Interviewer: The target is SpoVG, a putative septation protein from Terrabacteria, and the binder is a 92-residue minibinder.

Target: MEVTDVRVRLVESDSRLRAIVTITFDNSFVVHDIRVIEGENGIFVAMPSKKMPNGGFRDVAHPIHSDMRKVMEDAVIAAYQKTLEEA

Starting binder: MSLNQLIEYLVVGPTFSAVQGYLDENFKGMSPEAKKEFIKELAREFFRYVDKNSSKKEAREFKISFKQSVYEYLLYNGVSKKEAKALVKELN

This is the structural model for those sequences.
């Protein structure tokens, strides 16, 4: 399963949200609403989430293996950094 | 990933990937019993943090999200539903 496209929308705001990202896998499956967030120790990638009826949040799309998580996060961060350089 | 970075992820909202990354990194070389104790200690540190730094409602929601992520992590790593539920029930 390969990342075949990453689209980055930069967010200009006072919040920690830096970008909203869409990933396409194998030219066949898309995940929207991935977020790039500025933390105290650098940026990180948050998966789309939904509030549960009993409270709290649950990721609605996410990798289930660490290798896939690294592939996704590296692709998102690289696309984000490239977008910043071109802006 | 540091514990402080994990806590930052967990209070932003969606947390499974952060929990997975932190546990996978720290579990190398641990026995099953050591892994259980590590999860329990992580939960205690996180719950203490959110109780101190969040409203009661927010802290409850962060704990629910953390428990859900730990539960799913255990299932994806071959722990039975019964055992995963039992461990998650012990987290305070």
């Amino acid at each position: 399963m390969e990342v075949t496209d990453v689209r980055v929308r930069l967010v200009e705001s006072d919040s920690r949200l830096r970008a909203i990202v869409t990933i396409t896998f194998d030219n066949s499956f898309v995940v929207h609403d991935i977020r790039v967030i500025e933390g105290e120790n650098g940026i990180f990638v948050a998966m789309p989430s939904k509030k549960m009826p009993n409270g709290g949040f649950r990721d609605v799309a996410h990798p289930i293996h660490s290798d896939m998580r690294k592939v996704m996060e590296d692709a998102v961060i690289a696309a984000y950094q490239k977008t910043l350089e071109e802006a | 990933m540091s514990l402080n970075q994990l806590i930052e992820y967990l209070v932003v909202g969606p947390t499974f990937s952060a929990v997975q990354g932190y546990l996978d990194e720290n579990f190398k070389g641990m026995s099953p019993e050591a892994k259980k104790e590590f999860i329990k200690e992580l939960a205690r540190e996180f719950f203490r943090y959110v109780d101190k730094n969040s409203s009661k409602k927010e802290a409850r929601e962060f704990k629910i999200s953390f428990k859900q992520s730990v539960y799913e992590y255990l299932l994806y790593n071959g722990v039975s539903k019964k055992e995963a539920k039992a461990l998650v029930k012990e987290l305070n």

Where is the site?

Designer: It spans the target's strands and loops from I37 to D59 and continues through H62 into a helix at S66. All structures and binding effects here are computed, not measured. Each mutant is compared with the baseline, the best design so far.

Interviewer: What does E72W do, in the binder's fourth helix?

Designer: E72 forms a salt bridge with target R58. The swap is predicted to impair binding and is dropped. The mutant cannot be placed reliably, perhaps because tryptophan cannot pair with arginine's charge.

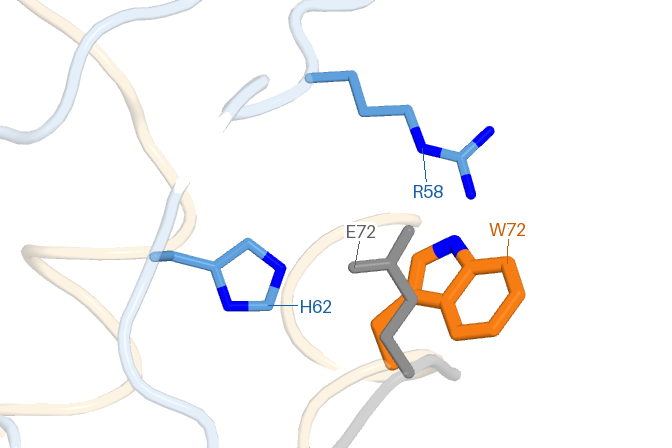
E72W near target R58 and H62, with the old side chain gray, the new one orange and target residues blue. The close-ups each come from a single predicted structure, whose polar contacts are dashed; the discussion ignores those that don't recur across predictions.

Interviewer: And S54Y?

Designer: Binder S54 sits in a loop without lasting target contact. Tyrosine is predicted to improve binding and joins the baseline. It makes no steady contact either, and binder E61 loses touch with target G56, so the contacts leave the gain unexplained.

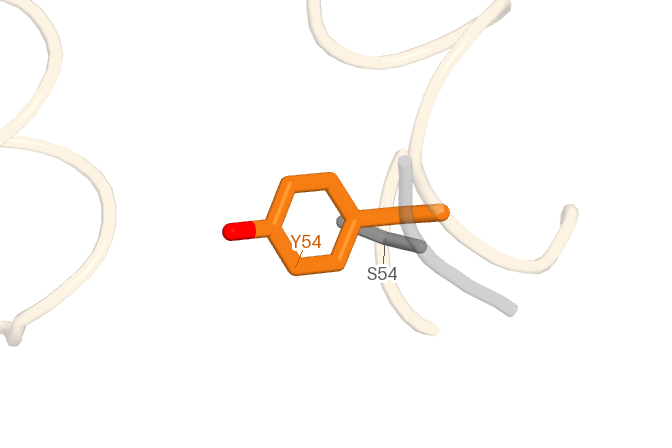
S54Y, with no target residue close enough to draw.

Interviewer: What about V12M, in the first helix?

Designer: V12 rests against target I37 and F44. Methionine is predicted to be harmless, but valine stays. The flexible chain keeps both hydrophobic contacts and reaches target R16, apparently without benefit.

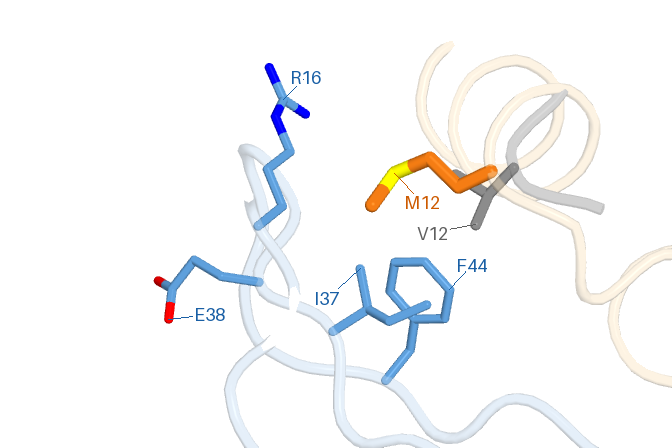
V12M beside target R16, I37, E38 and F44.

Interviewer: How does Q5F/S17E fare?

Designer: Q5, in the first helix, grazes target N41, while S17, in the second, brushes target M47, D59, H62, P63 and R69. The pair is predicted to be very harmful and is discarded. No dependable placement emerges. Glutamate might repel D59, but neither swap is tested alone.

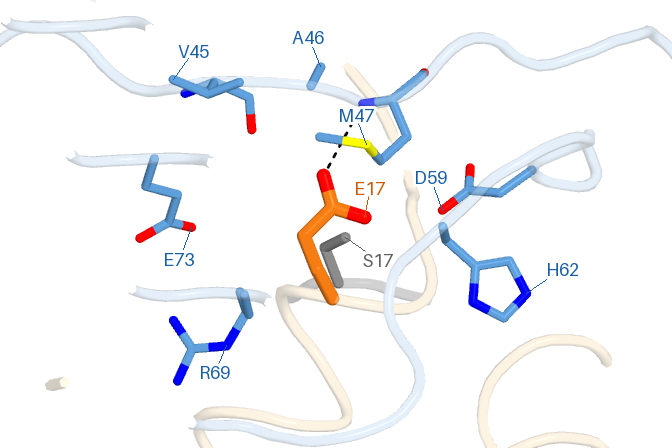
S17E among target residues including M47, D59, H62 and R69.

Interviewer: What happens with E72S?

Designer: This again replaces the partner of target R58. It is predicted to impair binding, so E72 stays. The binder's position is uncertain here too. With both large and small replacements faring worse, the lost charge is the likely cause.

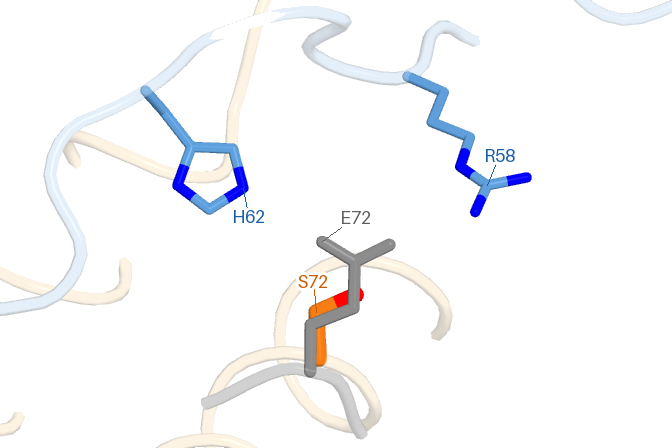
E72S near target R58 and H62.

Interviewer: And Q20T, in the second helix?

Designer: Q20 hydrogen-bonds to target R69 and the backbone of I64. Predicted to be harmless, the swap is not carried forward. Threonine leans on target H65, and binder S17 and D24 gain hydrogen bonds to target D59 and S66, which may offset the loss.

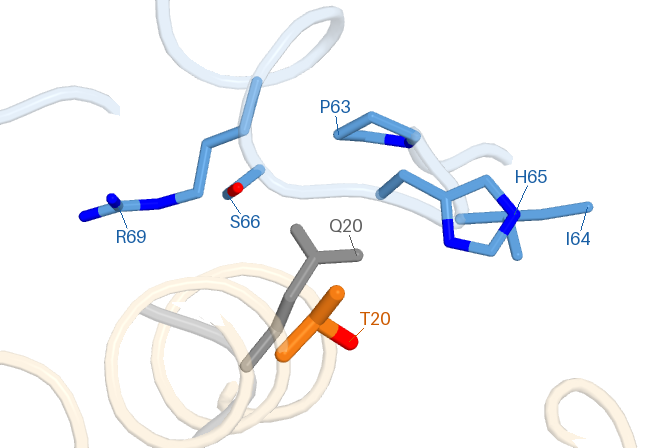
Q20T beside target P63, I64, H65, S66 and R69.

Interviewer: What comes of E8D/A18L?

Designer: E8, in the first helix, forms a salt bridge with target R16, touches F44 and hydrogen-bonds to the G39–N41 loop. A18, in the second, has no regular partner. Together the swaps are predicted to improve binding greatly, and both enter the baseline. D8 gives up the salt bridge but adds a hydrogen bond to the target's N41 backbone, while L18 meets target F44. Binder V11 gains target R16 and I37, and V12 trades F44 for A46. A closer loop fit and added hydrophobic contact could both contribute.

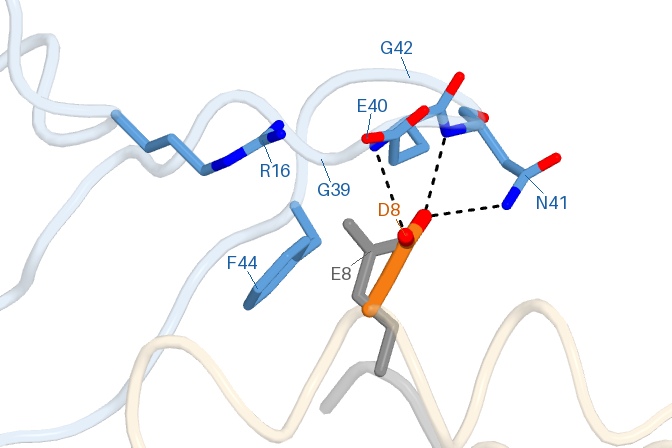
E8D with target R16, F44 and the G39–G42 loop.

Interviewer: What about T15S, in the loop between those helices?

Designer: T15 lies against target F57 and hydrogen-bonds to D59. Serine is predicted to be harmful, so threonine remains. The hydrogen bond survives, but the F57 contact and some others disappear, suggesting that threonine's methyl group helps seat the loop.

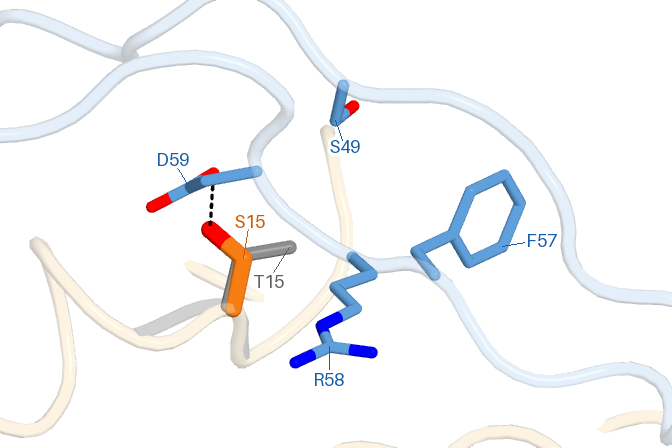
T15S near target S49, F57, R58 and D59.

Interviewer: And I64L/Y76E, both in the fourth helix?

Designer: I64 touches target N54 and G55, and Y76 covers target H62 and I64. This mutant is predicted to impair binding severely and is set aside. Leucine keeps only G55, and glutamate only target I64. Either the altered branching or the lost aromatic ring could be responsible.

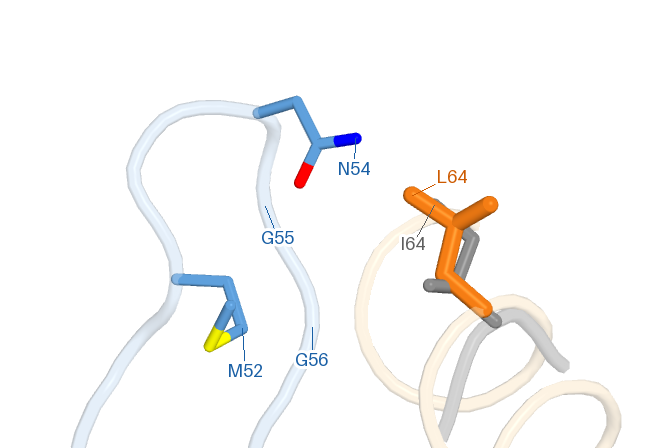
Binder I64L beside target M52, N54, G55 and G56.

Interviewer: How does V12F fare?

Designer: V12 now sits against target I37 and A46. Phenylalanine is predicted to be very harmful, and valine stays. The ring retains only I37, and binder V11 loses target R16 and I37. Since methionine is tolerated on an earlier baseline, rigid bulk may be the trouble.

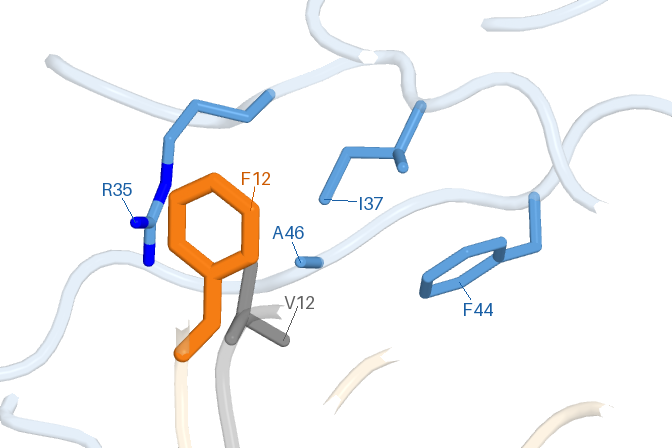
V12F among target R35, I37, F44 and A46.

Interviewer: What does L18I do?

Designer: L18 contacts target F44. The swap is predicted to impair binding sharply, so leucine is kept. Isoleucine still reaches F44, but binder D8 loses a hydrogen bond to target N41, and V11 leaves target I37. Branching nearer the backbone may disturb how the helices sit.

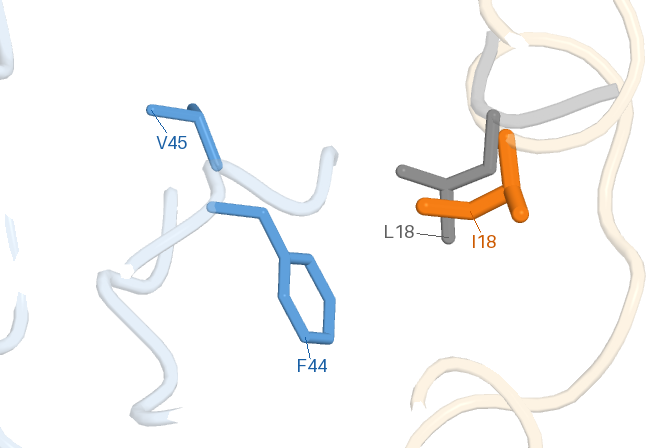
L18I next to target F44 and V45.

Interviewer: And the reversal, D8E?

Designer: D8 hydrogen-bonds to the target's E40 and N41 backbone and the N41 side chain. Going back is predicted to be harmful, so D8 stays and earns some credit for the earlier paired gain. Glutamate loses the N41 backbone bond and brings its charge near target E40, so the shorter acid probably fits better.

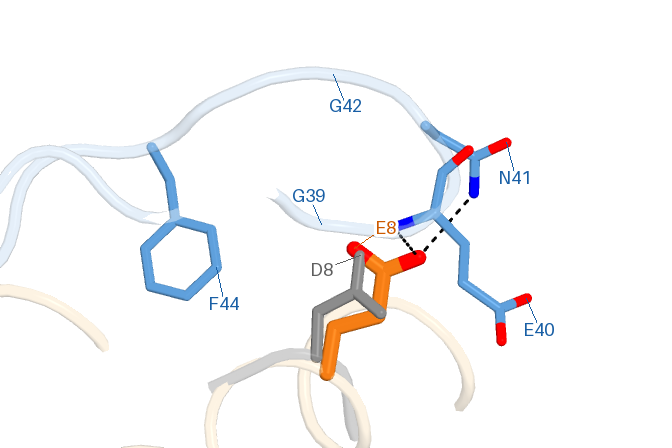
D8E with target G39–G42 and F44.

Interviewer: What about Y9N, in the first helix?

Designer: Y9 lies against target F44. Asparagine is predicted to impair binding greatly and is not kept. It still touches F44, but binder D8 loses contacts with target N41, and V11 with R16. A small polar group probably cannot replace the ring's broad surface.

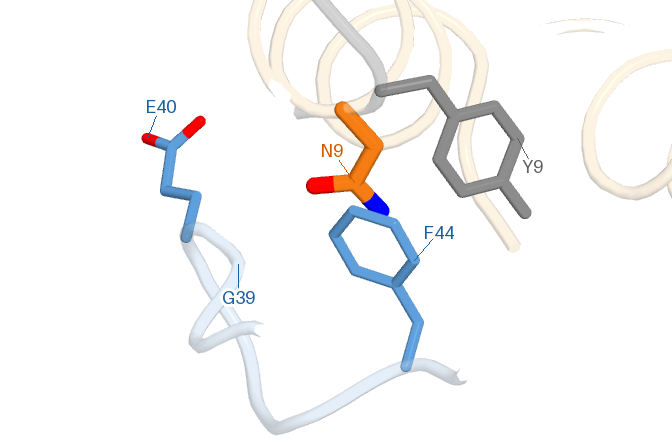
Y9N near target G39, E40 and F44.

Interviewer: And P14K?

Designer: P14, in the loop after the first helix, has no persistent target contact in this baseline. Lysine is predicted to be very helpful and is carried forward. It lies along target F57, and the binder shifts: Q5 and Y9 engage target N41, while V11 releases R16 and I37. The gain could come from lysine's hydrocarbon stem or from freeing the backbone of proline's constraint.

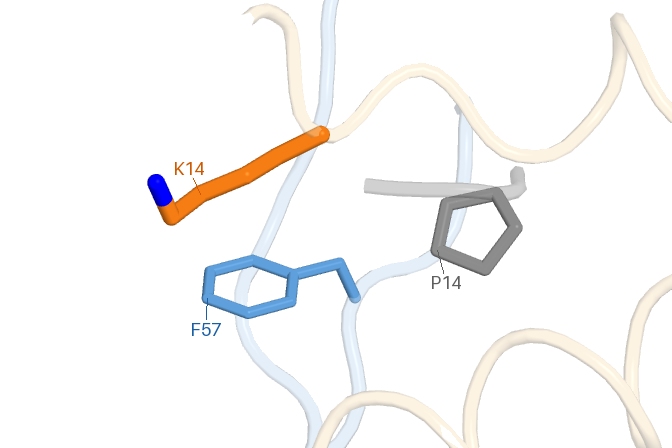
P14K near target F57, with the old binder laid onto the new pose.

Interviewer: What happens with S69A, in the fourth helix?

Designer: S69 has no stable target partner. The swap is predicted to be harmless, and the baseline stands. Alanine finds no partner either, which probably explains the indifference.

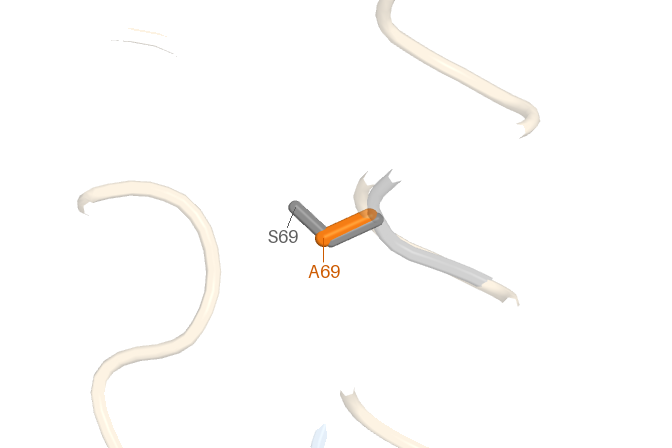
S69A, with no target residue near enough to show.

Interviewer: And S65E, in the same helix?

Designer: S65 touches target F57 and hydrogen-bonds to its backbone. Glutamate is predicted to be very harmful and is dropped. It gains a salt bridge with target R58 but loses that backbone bond, while binder F16 leaves F57 and R60 loses its bond to target N54. The spot seems to need a small hydrogen-bonding side chain.

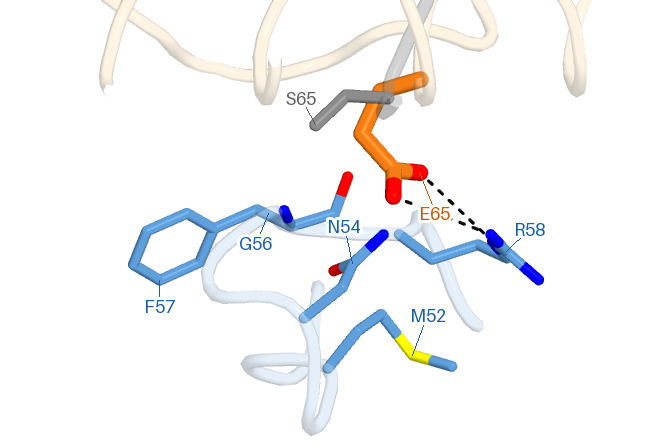
S65E among target M52, N54, G56, F57 and R58.

Interviewer: Which design comes out best?

Designer: E8D/P14K/A18L/S54Y, which is predicted to bind far better than the start.

Its sequence: MSLNQLIDYLVVGKTFSLVQGYLDENFKGMSPEAKKEFIKELAREFFRYVDKNYSKKEAREFKISFKQSVYEYLLYNGVSKKEAKALVKELN

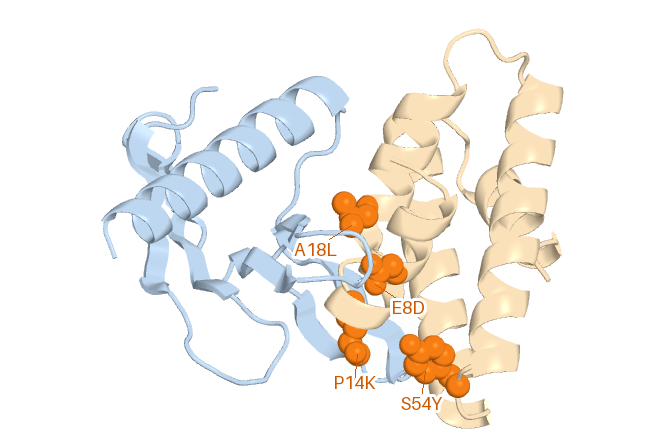
The final complex, with the target pale blue, the binder pale orange and side chains that differ from the start as orange spheres.

Interviewer: So what does this target want from a binder?

Designer: The predictions favor a short acid at binder position 8 for the target's G39–N41 loop, and tyrosine at 9, valine at 12 and leucine at 18 around target F44. Along the target's F57–D59 strand, they favor lysine at binder position 14, threonine at 15, serine at 65 and glutamate at 72, opposite R58. Tyrosine at 54 is favored for unclear reasons, while 20 and 69 tolerate the swaps tried.

They argue against an aromatic ring at 12, isoleucine at 18, a small polar residue at 9, a long acid at 65 and losing the charge at 72. Q5F/S17E and I64L/Y76E are disfavored as pairs, with the individual effects unknown. At positions 8 and 65, they prefer a short side chain that bonds to the target's backbone over a longer one that can reach a salt bridge.